The target is an integrase from Scalindua, possibly just one domain of it: MYANIDDFVEDLNKLKKEYLPNSELETVYKRTDKVSIRITISSSIFIDVYANIENNRYDLSLIKDNQRVFGYDNLESWHYHPLNKQDDHIEIDEPSFNKIFNELTNLIHIL
The binder is an antibody Fv, heavy chain (HC) then light chain (LC), and it started as: VH: EVQLVESGGGVVQPGRSLRLSCAASGFTLSNDHMHWVRQAPGKGPEWVAVIYRKSSRTHSADSVKGRFTISRDNSFNTLYLQMNSLGPEDTAVYYCARSNRVYRGGSYVRYIDFWGQGTLVTVSS VL: QSVLTQPPSVSGAPGQRVTISCTGSSSKVGYLSPVHWYQQLPGRAPKLLIFDNNKRPSGVPDRFSGSKSGTSASLAITGLQTEDEAYYYCQSHIIALGIYVFGGGTKVTVL

Folding the sequences together gives this model.
């Protein structure tokens, strides 16, 4: 994972440019150890990103119509919540953020 | 030598329960994701359930959710499938299977690398 | 119908090349996760043939090869031999749904 928040934000911007070039990225807040970011794909579709490097916590949530519909997080372990099954935990090996963005982009195309 | 030996299959009436066992040797079962996969006569394999490495968390196919429970006993290096409310559509050879992983491009890819020989479950009136 | 579609059968004479396609439903997958291939001889359990699109485990002859492009994957058998007569299944993980799926299988017949 990341040792400083600026490196995380830099990589996130690169991933946004590569996978979602027509989206808008807004930093909701940023501190020395944490950041909250919203990537706007459309008026109803967003990706909400949270990172805290102090406690090594990450959450990347796909939002549609004001509801989380899919997401990756590492609370206790890395896992994701599949479409329409937010109570399900699909355990995964530690992912790269490149893999996460690739999957989120694919999901956006089939929403 | 890696071995997976399934047991507990047989002929049962609809509505009954059955518990399958899979004895693993040559590796520590809890270090890998473990699966049950079934194959109905004349059909391709169908994934049934997974129990995740070093975890009590599981996930199951919609076709068996609420009826089947995958579990393991690390002391005996054994995987289980508890099957309740069995119907004719559950007739199949049931395989115990191990997941392995390979690192590629900054991430892991999981695949089933080893299968047991299977145990036949027949649900018949 | 099936999330992963394979032709029901292919055939070739000894020494020929055959290919087996495995195509993901674009409405259900978005793009195809890494594909694995299994050989099933009559009366036997499936056996790993190819993993992670194109990797061969130890003991699998190099006349078996795999590739993946977009939502489609392919298994090729060159120098077809009589012992290659079997069923072949592709398998992938559908991240959006949190499930593992197999193709319906392709019977290879050696003429």
């Amino acid at each position: 994972m990341y040792a400083n928040i600026d490196d995380f934000v830099e990589d996130l911007n690169k991933l946004k440019k590569e996978y979602l070039p027509n989206s808008e990225l807004e930093t909701v807040y940023k501190r020395t150890d944490k950041v909250s970011i919203r990537i706007t794909i459309s008026s109803s579709i967003f990706i909400d990103v949270y990172a805290n490097i102090e406690n090594n916590r990450y959450d990347l949530s796909l939002i549609k119509d004001n509801q989380r519909v899919f997401g990756y997080d590492n609370l206790e372990s890395w896992h994701y919540h599949p479409l329409n099954k937010q109570d399900d935990h699909i355990e995964i090996d530690e992912p790269s953020f490149n893999k996460i963005f690739n999957e989120l982009t694919n999901l956006i195309h089939i929403l | 030598e890696v071995q997976l030996v399934e047991s507990g299959g047989g002929v049962v009436q609809p509505g009954r329960s059955l518990r399958l066992s899979c004895a693993a040797s040559g590796f520590t079962l809890s270090n890998d994701h473990m699966h049950w996969v079934r194959q109905a006569p004349g059909k391709g394999p169908e994934w049934v359930a997974v129990i995740y490495r070093k975890s009590s968390r599981t996930h199951s196919a919609d076709s068996v959710k609420g009826r089947f429970t995958i579990s393991r006993d690390n002391s005996f290096n054994t995987l289980y499938l508890q099957m309740n409310s069995l119907g004719p559509e559950d007739t199949a050879v049931y395989y115990c299977a191990r997941s392995n992983r390979v690192y590629r491009g900054g991430s892991y890819v999981r695949y089933i690398d080893f299968w047991g020989q299977g145990t036949l479950v027949t649900v018949s009136s | 119908q099936s999330v992963l579609t394979q032709p029901p059968s292919v055939s070739g004479a000894p020494g020929q090349r055959v290919t087996i396609s495995c195509t993901g439903s674009s409405s259900k997958v978005g793009y195809l996760s890494p594909v694995h291939w299994y050989q099933q001889l009559p009366g036997r359990a499936p056996k790993l043939l190819i993993f992670d699109n194109n990797k061969r485990p130890s003991g699998v002859p190099d006349r078996f090869s795999g590739s993946k492009s977009g939502t489609s994957a392919s298994l090729a058998i060159t120098g077809l031999q009589t012992e290659d007569e079997a069923y072949y299944y592709c398998q992938s993980h559908i991240i959006a749904l949190g499930i593992y799926v197999f193709g319906g299988g392709t019977k290879v017949t050696v003429l």

Integrases are enzymes that insert one piece of DNA into another. Every structure and every change in binding described here was computed, not measured, so whether any of these designs binds in reality is unknown. Residues are numbered sequentially along each chain. Binder residues always carry HC or LC; a residue without a chain label belongs to the target.

The site mixes two characters. One part is a run of loops rich in acid, with E76, D88, E91, D93 and E94, broken up by the basic K85. The other is more mixed: strand residues F70, Y72 and Y80, loop residues P82 and L83, and the helix residues K99, E103, N106, L107 and I110.

In the starting model, the heavy chain covered the acidic loops. HC R57 formed salt bridges with E76 and E91, HC R101 and HC R110 did the same with D93, HC Y52 packed against I90 and E91, and HC Y108 lay on D93. The light chain took the other side. LC H93 hydrogen-bonded to Y80, LC I95 packed on Y80 and E103 while its backbone bonded to Y80, LC A96 paired backbone to backbone with L83, and LC Y31 reached E103 and N106. This was the first incumbent, the design each mutation had to beat.

The first step put HC G106→T / LC K28→T / LC S33→V on the binder: predicted binding was far down vs. the incumbent, which stayed. All three sit in CDR loops and had only grazed the target, at S96, I110 and E103 respectively. The model could no longer place any of them reliably, so the contacts don't say which one did the harm.

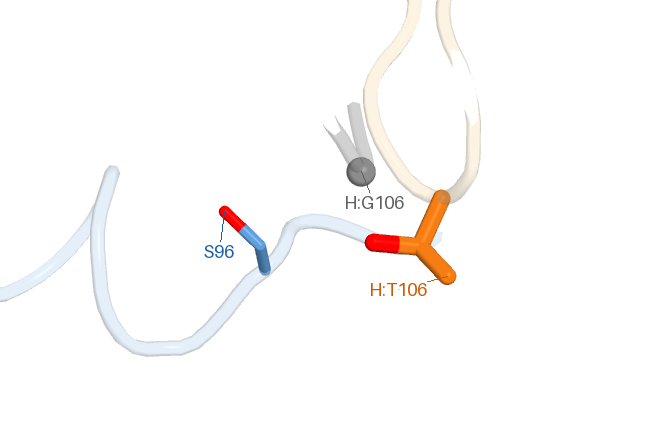
HC G106→T near S96, with the old side chain in gray, the new one in orange and the target in blue. Here and below, any dashes link polar atoms that lie close in one sampled model; only those that persist from model to model count as bonds in the text.

Next came HC G106→R / LC Y31→W / LC G98→L. Predicted affinity: a steep decline from the incumbent, which was kept. LC Y31, in CDR-L1, had given a hydrogen bond to E103 and packing on N106, while the two glycines made only light contact. None of the replacements settled into a trustworthy position. Large side chains in place of two glycines may simply have needed more room than there was, though the trio can't be separated.

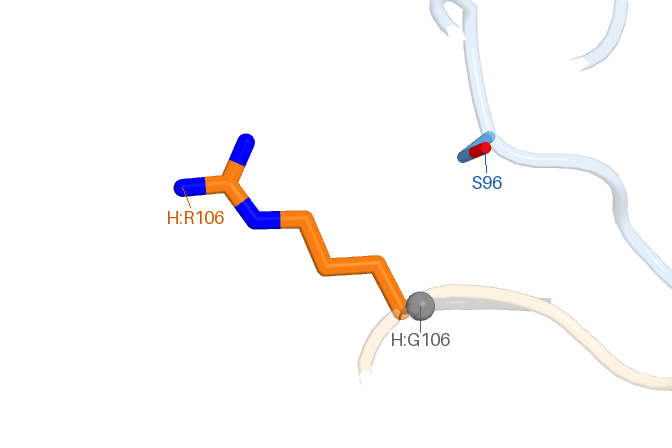
HC G106→R near S96, laid onto the earlier design's pose.

With HC G106→R / HC R110→Q in place, the binder appeared to underperform the incumbent badly in the model, so neither mutation was carried forward. HC R110, in CDR-H3, had held a salt bridge with D93. Glutamine has no charge and cannot form one, which probably contributed, but the arginine at HC 106 came along too and the new pose was unreliable.

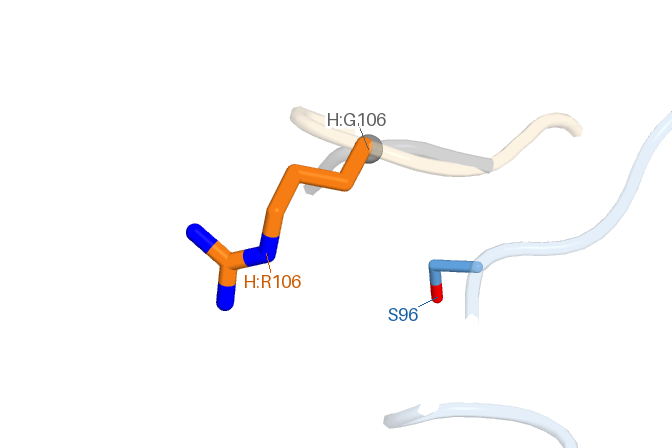
HC G106→R near S96, laid onto the earlier design's pose.

With HC Y108→K / LC S33→N / LC G98→Y in place, predicted binding fell sharply, and the incumbent stood. HC Y108 had rested on D93; LC S33 and LC G98 had only skimmed the target, the latter near Y80, P82 and I90. A lysine facing D93 looks reasonable on charge alone, yet the model lost its grip on all three positions, and the contacts don't show which was to blame.

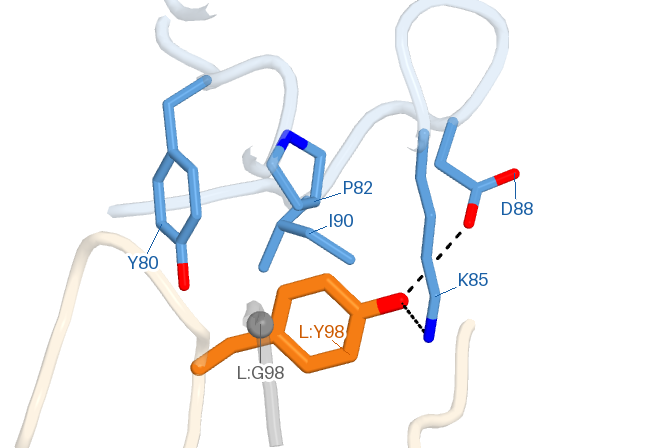
LC G98→Y near Y80, P82, K85, D88 and I90.

Carrying HC H33→F, the binder was probably a stronger one than the incumbent, by the model's estimate, and it became the new incumbent. HC H33, in CDR-H1, had only brushed E91. The phenylalanine packed against it, and nearby HC S55 picked up a hydrogen bond to the same glutamate. This mutation was made alone, so the gain belongs to it; the larger contact surface of the aromatic ring is a likely reason.

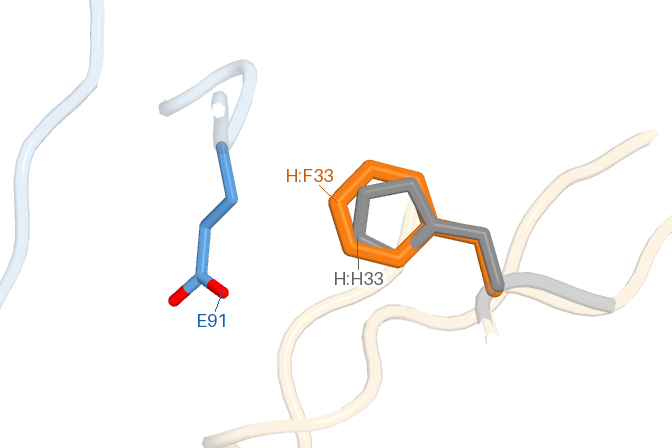
HC H33→F beside E91.

The following step tried HC H59→K / HC R101→K; binding to the target dropped, per model, and the incumbent remained. The lysine at HC 59 kept its packing on I90 and gained a salt bridge with D88. The lysine at HC 101 kept the salt bridge with D93 but lost the packing there, and LC I95 let go of F70. Extra charge pairing evidently didn't make up for the rest, though the two changes weren't tested apart.

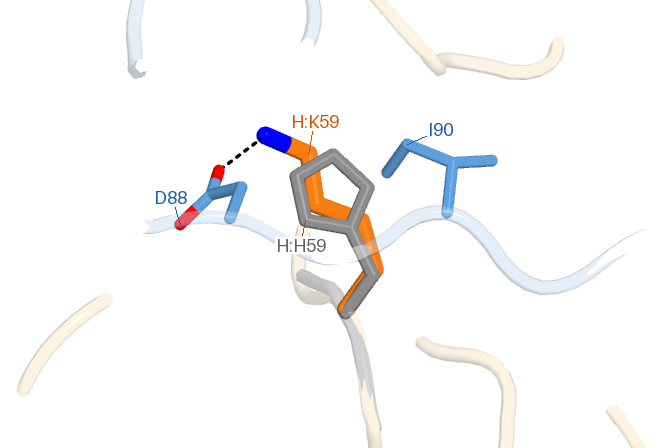
HC H59→K near D88 and I90.

LC L97→K on the binder: predicted binding was about flat vs. the incumbent, so it was not adopted. This CDR-L3 residue sat at the margin of the interface, just grazing P82, and the lysine did the same. With so little contact before or after, a small effect is unsurprising.

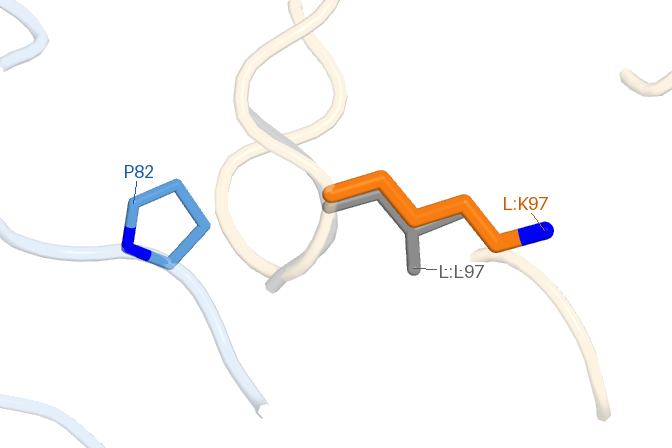
LC L97→K near P82.

Then came HC S107→D / LC Y31→E. Predicted affinity: an improvement over the incumbent, and both mutations were carried forward. HC S107, in CDR-H3, had packed on K99. The aspartate kept that packing and added hydrogen bonds to both the side chain and the backbone of S96. LC Y31 had been packing on N106, and the glutamate made no steady contact. The new polar contacts at HC 107 are the likelier source of the gain, but the pair was not split.

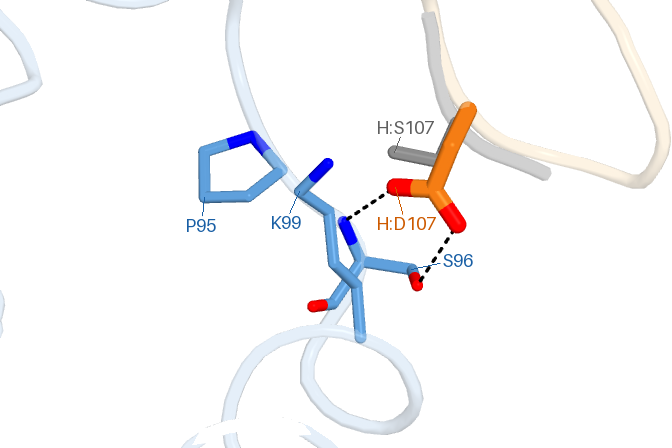
HC S107→D near P95, S96 and K99.

With LC A96→E / LC G98→E in place, the binder appeared to underperform the incumbent by a wide margin in the model, and the incumbent was retained. LC A96, in CDR-L3, had packed on L83 and paired with its backbone. Swapping a small nonpolar residue for a charged one beside a leucine is a plausible problem, but LC G98 changed as well and neither glutamate could be placed with confidence.

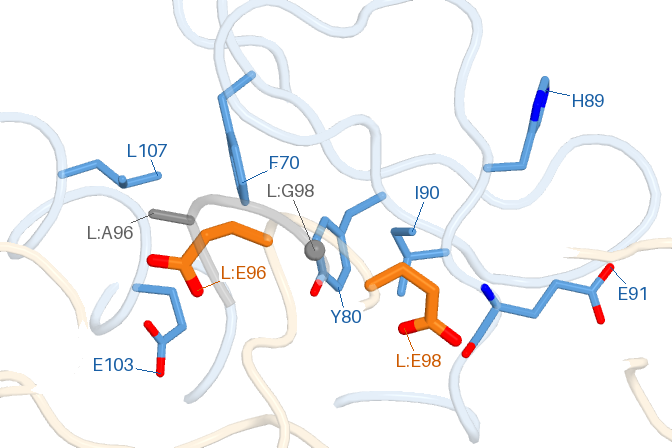
LC A96→E / LC G98→E near F70, Y80, H89, I90, E91, E103 and L107, laid onto the earlier design's pose.

With HC N31→D / HC S55→R / LC K28→Y in place, predicted binding rose, and all three joined the incumbent. HC S55, in CDR-H2, gave up its hydrogen bond to E91, and the arginine packed on E76 instead. HC 31 had no steady contact before or after, and LC 28 merely grazed I110 both times. A positive side chain among acidic residues probably suits this area, but the three arrived together and share the credit.

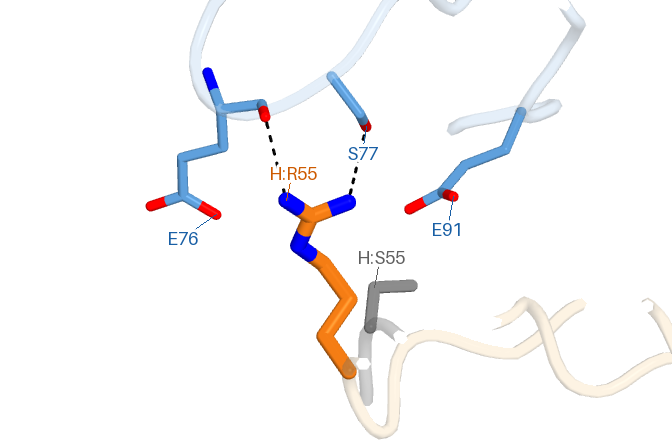
HC S55→R near E76, S77 and E91.

Carrying HC R110→Y, the binder was probably a far weaker one than the incumbent, again by prediction, and the mutation was dropped. The tyrosine still reached D93, with hydrogen bonds to its side chain and backbone, but the salt bridge was gone, and HC D107 lost its bond to the backbone of S96. Being a single change, this is the clearest sign that the positive charge at HC 110 matters.

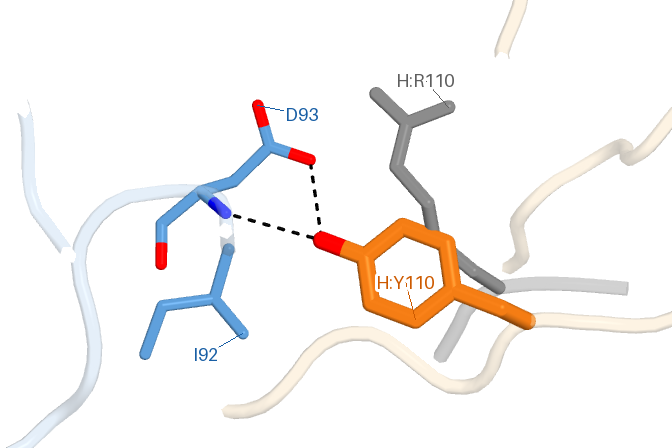
HC R110→Y near I92 and D93.

The CDR-L3 trio LC H93→L / LC I95→Y / LC A96→W was tried next; binding to the target dropped, per model, and the incumbent held. The leucine lost LC H93's hydrogen bond to Y80 and its packing there. The tyrosine kept LC I95's contacts and added Y72, while the tryptophan kept the backbone pairing with L83 but moved its packing to L107. The missing polar contact with Y80 may have cost more than the added aromatic surface gave, though nothing isolates it.

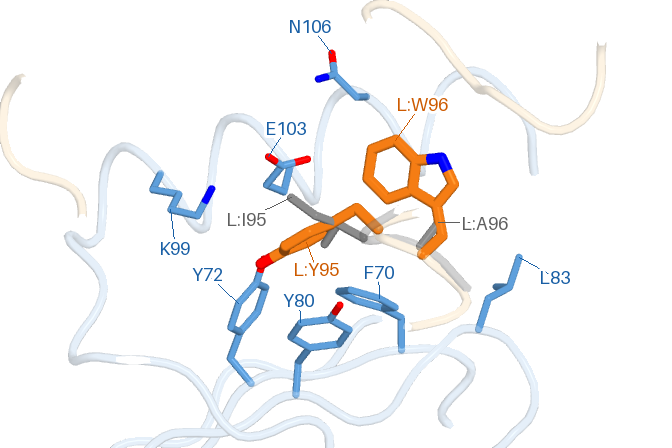
LC I95→Y / LC A96→W near F70, Y72, Y80, L83, K99, E103 and N106.

HC Y103→L / HC Y108→W on the binder: predicted binding was roughly flat vs. the incumbent, which was left unchanged. Both residues are in CDR-H3. HC 103 touched nothing steadily in either form, and the tryptophan packed on D93 just as the tyrosine had. One aromatic ring replaced another, which fits the small effect.

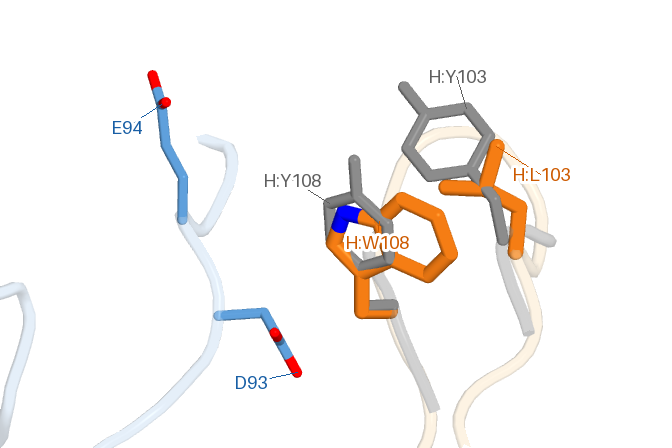
HC Y108→W / HC Y103→L near D93 and E94.

For HC H59→Y / HC D107→Q, predicted affinity showed a severe decline from the incumbent, and both were discarded. The tyrosine kept the packing on D88 and I90 and even gained a hydrogen bond to D88. The glutamine still packed on K99 but lost both hydrogen bonds to S96. Those losses are the only visible ones at the two positions, so they are the likelier cause, not a proven one.

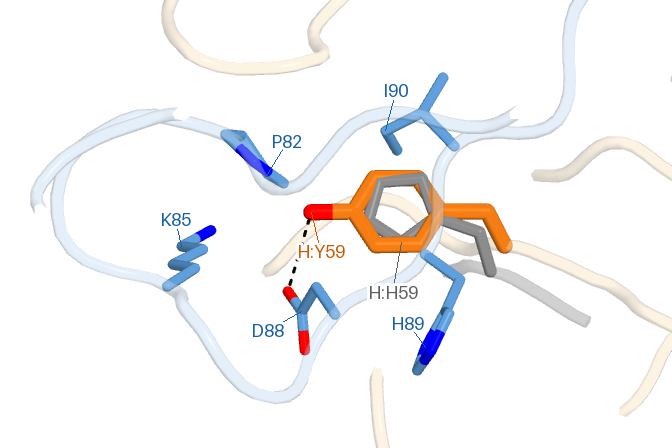
HC H59→Y near P82, K85, D88, H89 and I90.

With HC Y52→K / LC L97→W in place, the binder appeared, in the model, to underperform the incumbent by a long way, and the incumbent stayed. HC Y52, in CDR-H2, had packed on I90 and E91 and hydrogen-bonded to the backbone of E91. Lysine lacks the aromatic ring that covered I90, a probable weakness, but the new pose was unreliable and LC L97, at the edge by P82, had changed too.

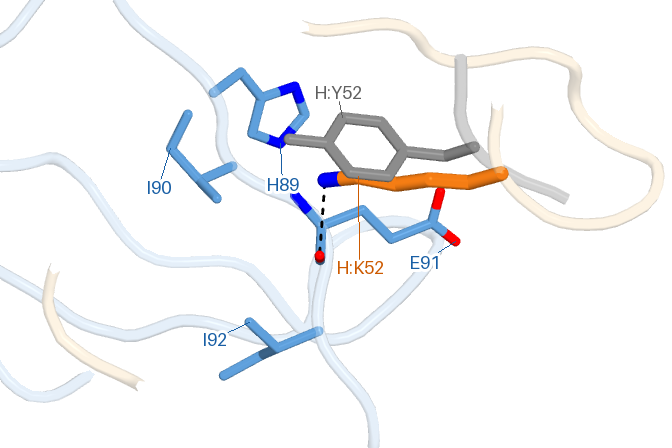
HC Y52→K near H89, I90, E91 and I92.

With LC G30→V in place, predicted binding stayed about level, so the incumbent was kept. The valine, in CDR-L1, packed on N106 where the glycine had touched nothing. Elsewhere, HC R57 gained a hydrogen bond to S77 and LC I95 packed on F70. The contacts suggest a gain that the prediction didn't show, and they don't explain why.

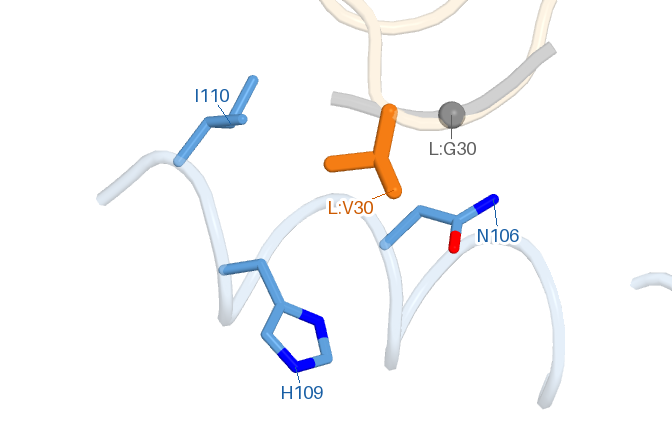
LC G30→V near N106, H109 and I110.

Carrying HC F33→Y / HC R110→E, the binder was probably a much weaker one than the incumbent, as modelled, and neither mutation was taken up. HC F33 had packed on E91, and HC R110 had its salt bridge with D93. A glutamate there sets negative against negative, which likely hurt. What the added hydroxyl at HC 33 did can't be told from this pair.

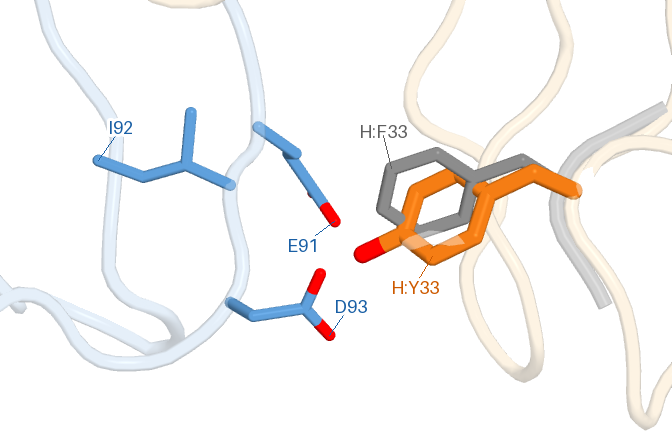
HC F33→Y near E91, I92 and D93, laid onto the earlier design's pose.

The overall best was therefore the incumbent set by HC N31→D / HC S55→R / LC K28→Y, which also carried HC H33→F, HC S107→D and LC Y31→E. It was predicted to bind far better than the starting design: VH: EVQLVESGGGVVQPGRSLRLSCAASGFTLSDDFMHWVRQAPGKGPEWVAVIYRKRSRTHSADSVKGRFTISRDNSFNTLYLQMNSLGPEDTAVYYCARSNRVYRGGDYVRYIDFWGQGTLVTVSS VL: QSVLTQPPSVSGAPGQRVTISCTGSSSYVGELSPVHWYQQLPGRAPKLLIFDNNKRPSGVPDRFSGSKSGTSASLAITGLQTEDEAYYYCQSHIIALGIYVFGGGTKVTVL

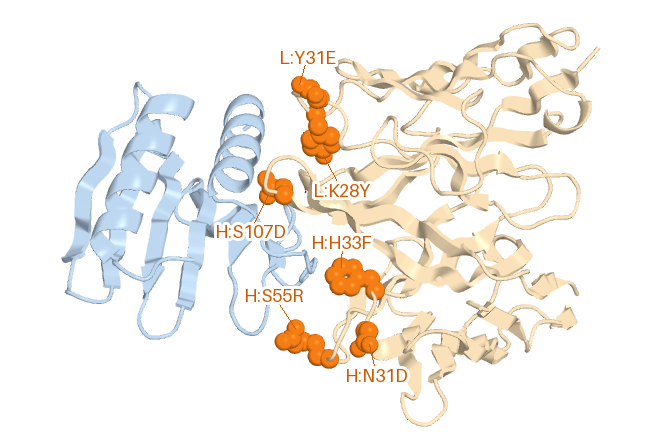
The whole final complex, with the target in pale blue, the binder in pale orange and the changed side chains as orange spheres.

What do the predictions favor against this target? Above all, positive charge facing the acidic loops. HC R110 is the best supported case: glutamine, tyrosine and glutamate all did far worse there, and tyrosine did so alone. HC R101, also paired with D93, and HC R57, which bridges E76 and E91, look like part of the same grip, though HC R57 was never varied and lysine at HC 101 was tested only alongside another change. Arginine at HC 55 fits the pattern, with its credit shared.

Charge isn't enough everywhere. HC 33 favors phenylalanine against E91, the one gain pinned to a single mutation. HC 52 and HC 108 seem to want an aromatic ring; lysine appeared at each only in designs that fell far, while tryptophan at HC 108 changed little. At HC 107, a short acid that can bond to S96 and sit by K99 looks best.

On the light chain, LC H93, LC I95 and LC A96 hold the Y80 and L83 side, and the predictions favor leaving them as they are. LC 31 can apparently give up its tyrosine, at least with aspartate at HC 107. LC 97 tolerates lysine, with little to gain.

As for what to avoid, replacing the glycines at HC 106 and LC 98 went with large predicted losses every time, always in company, so caution is wiser than a firm rule. Avoid negative charge facing D93, and don't judge a mutation by its new contacts alone: several designs gained a bond or a packing partner and were still predicted to bind no better, or worse.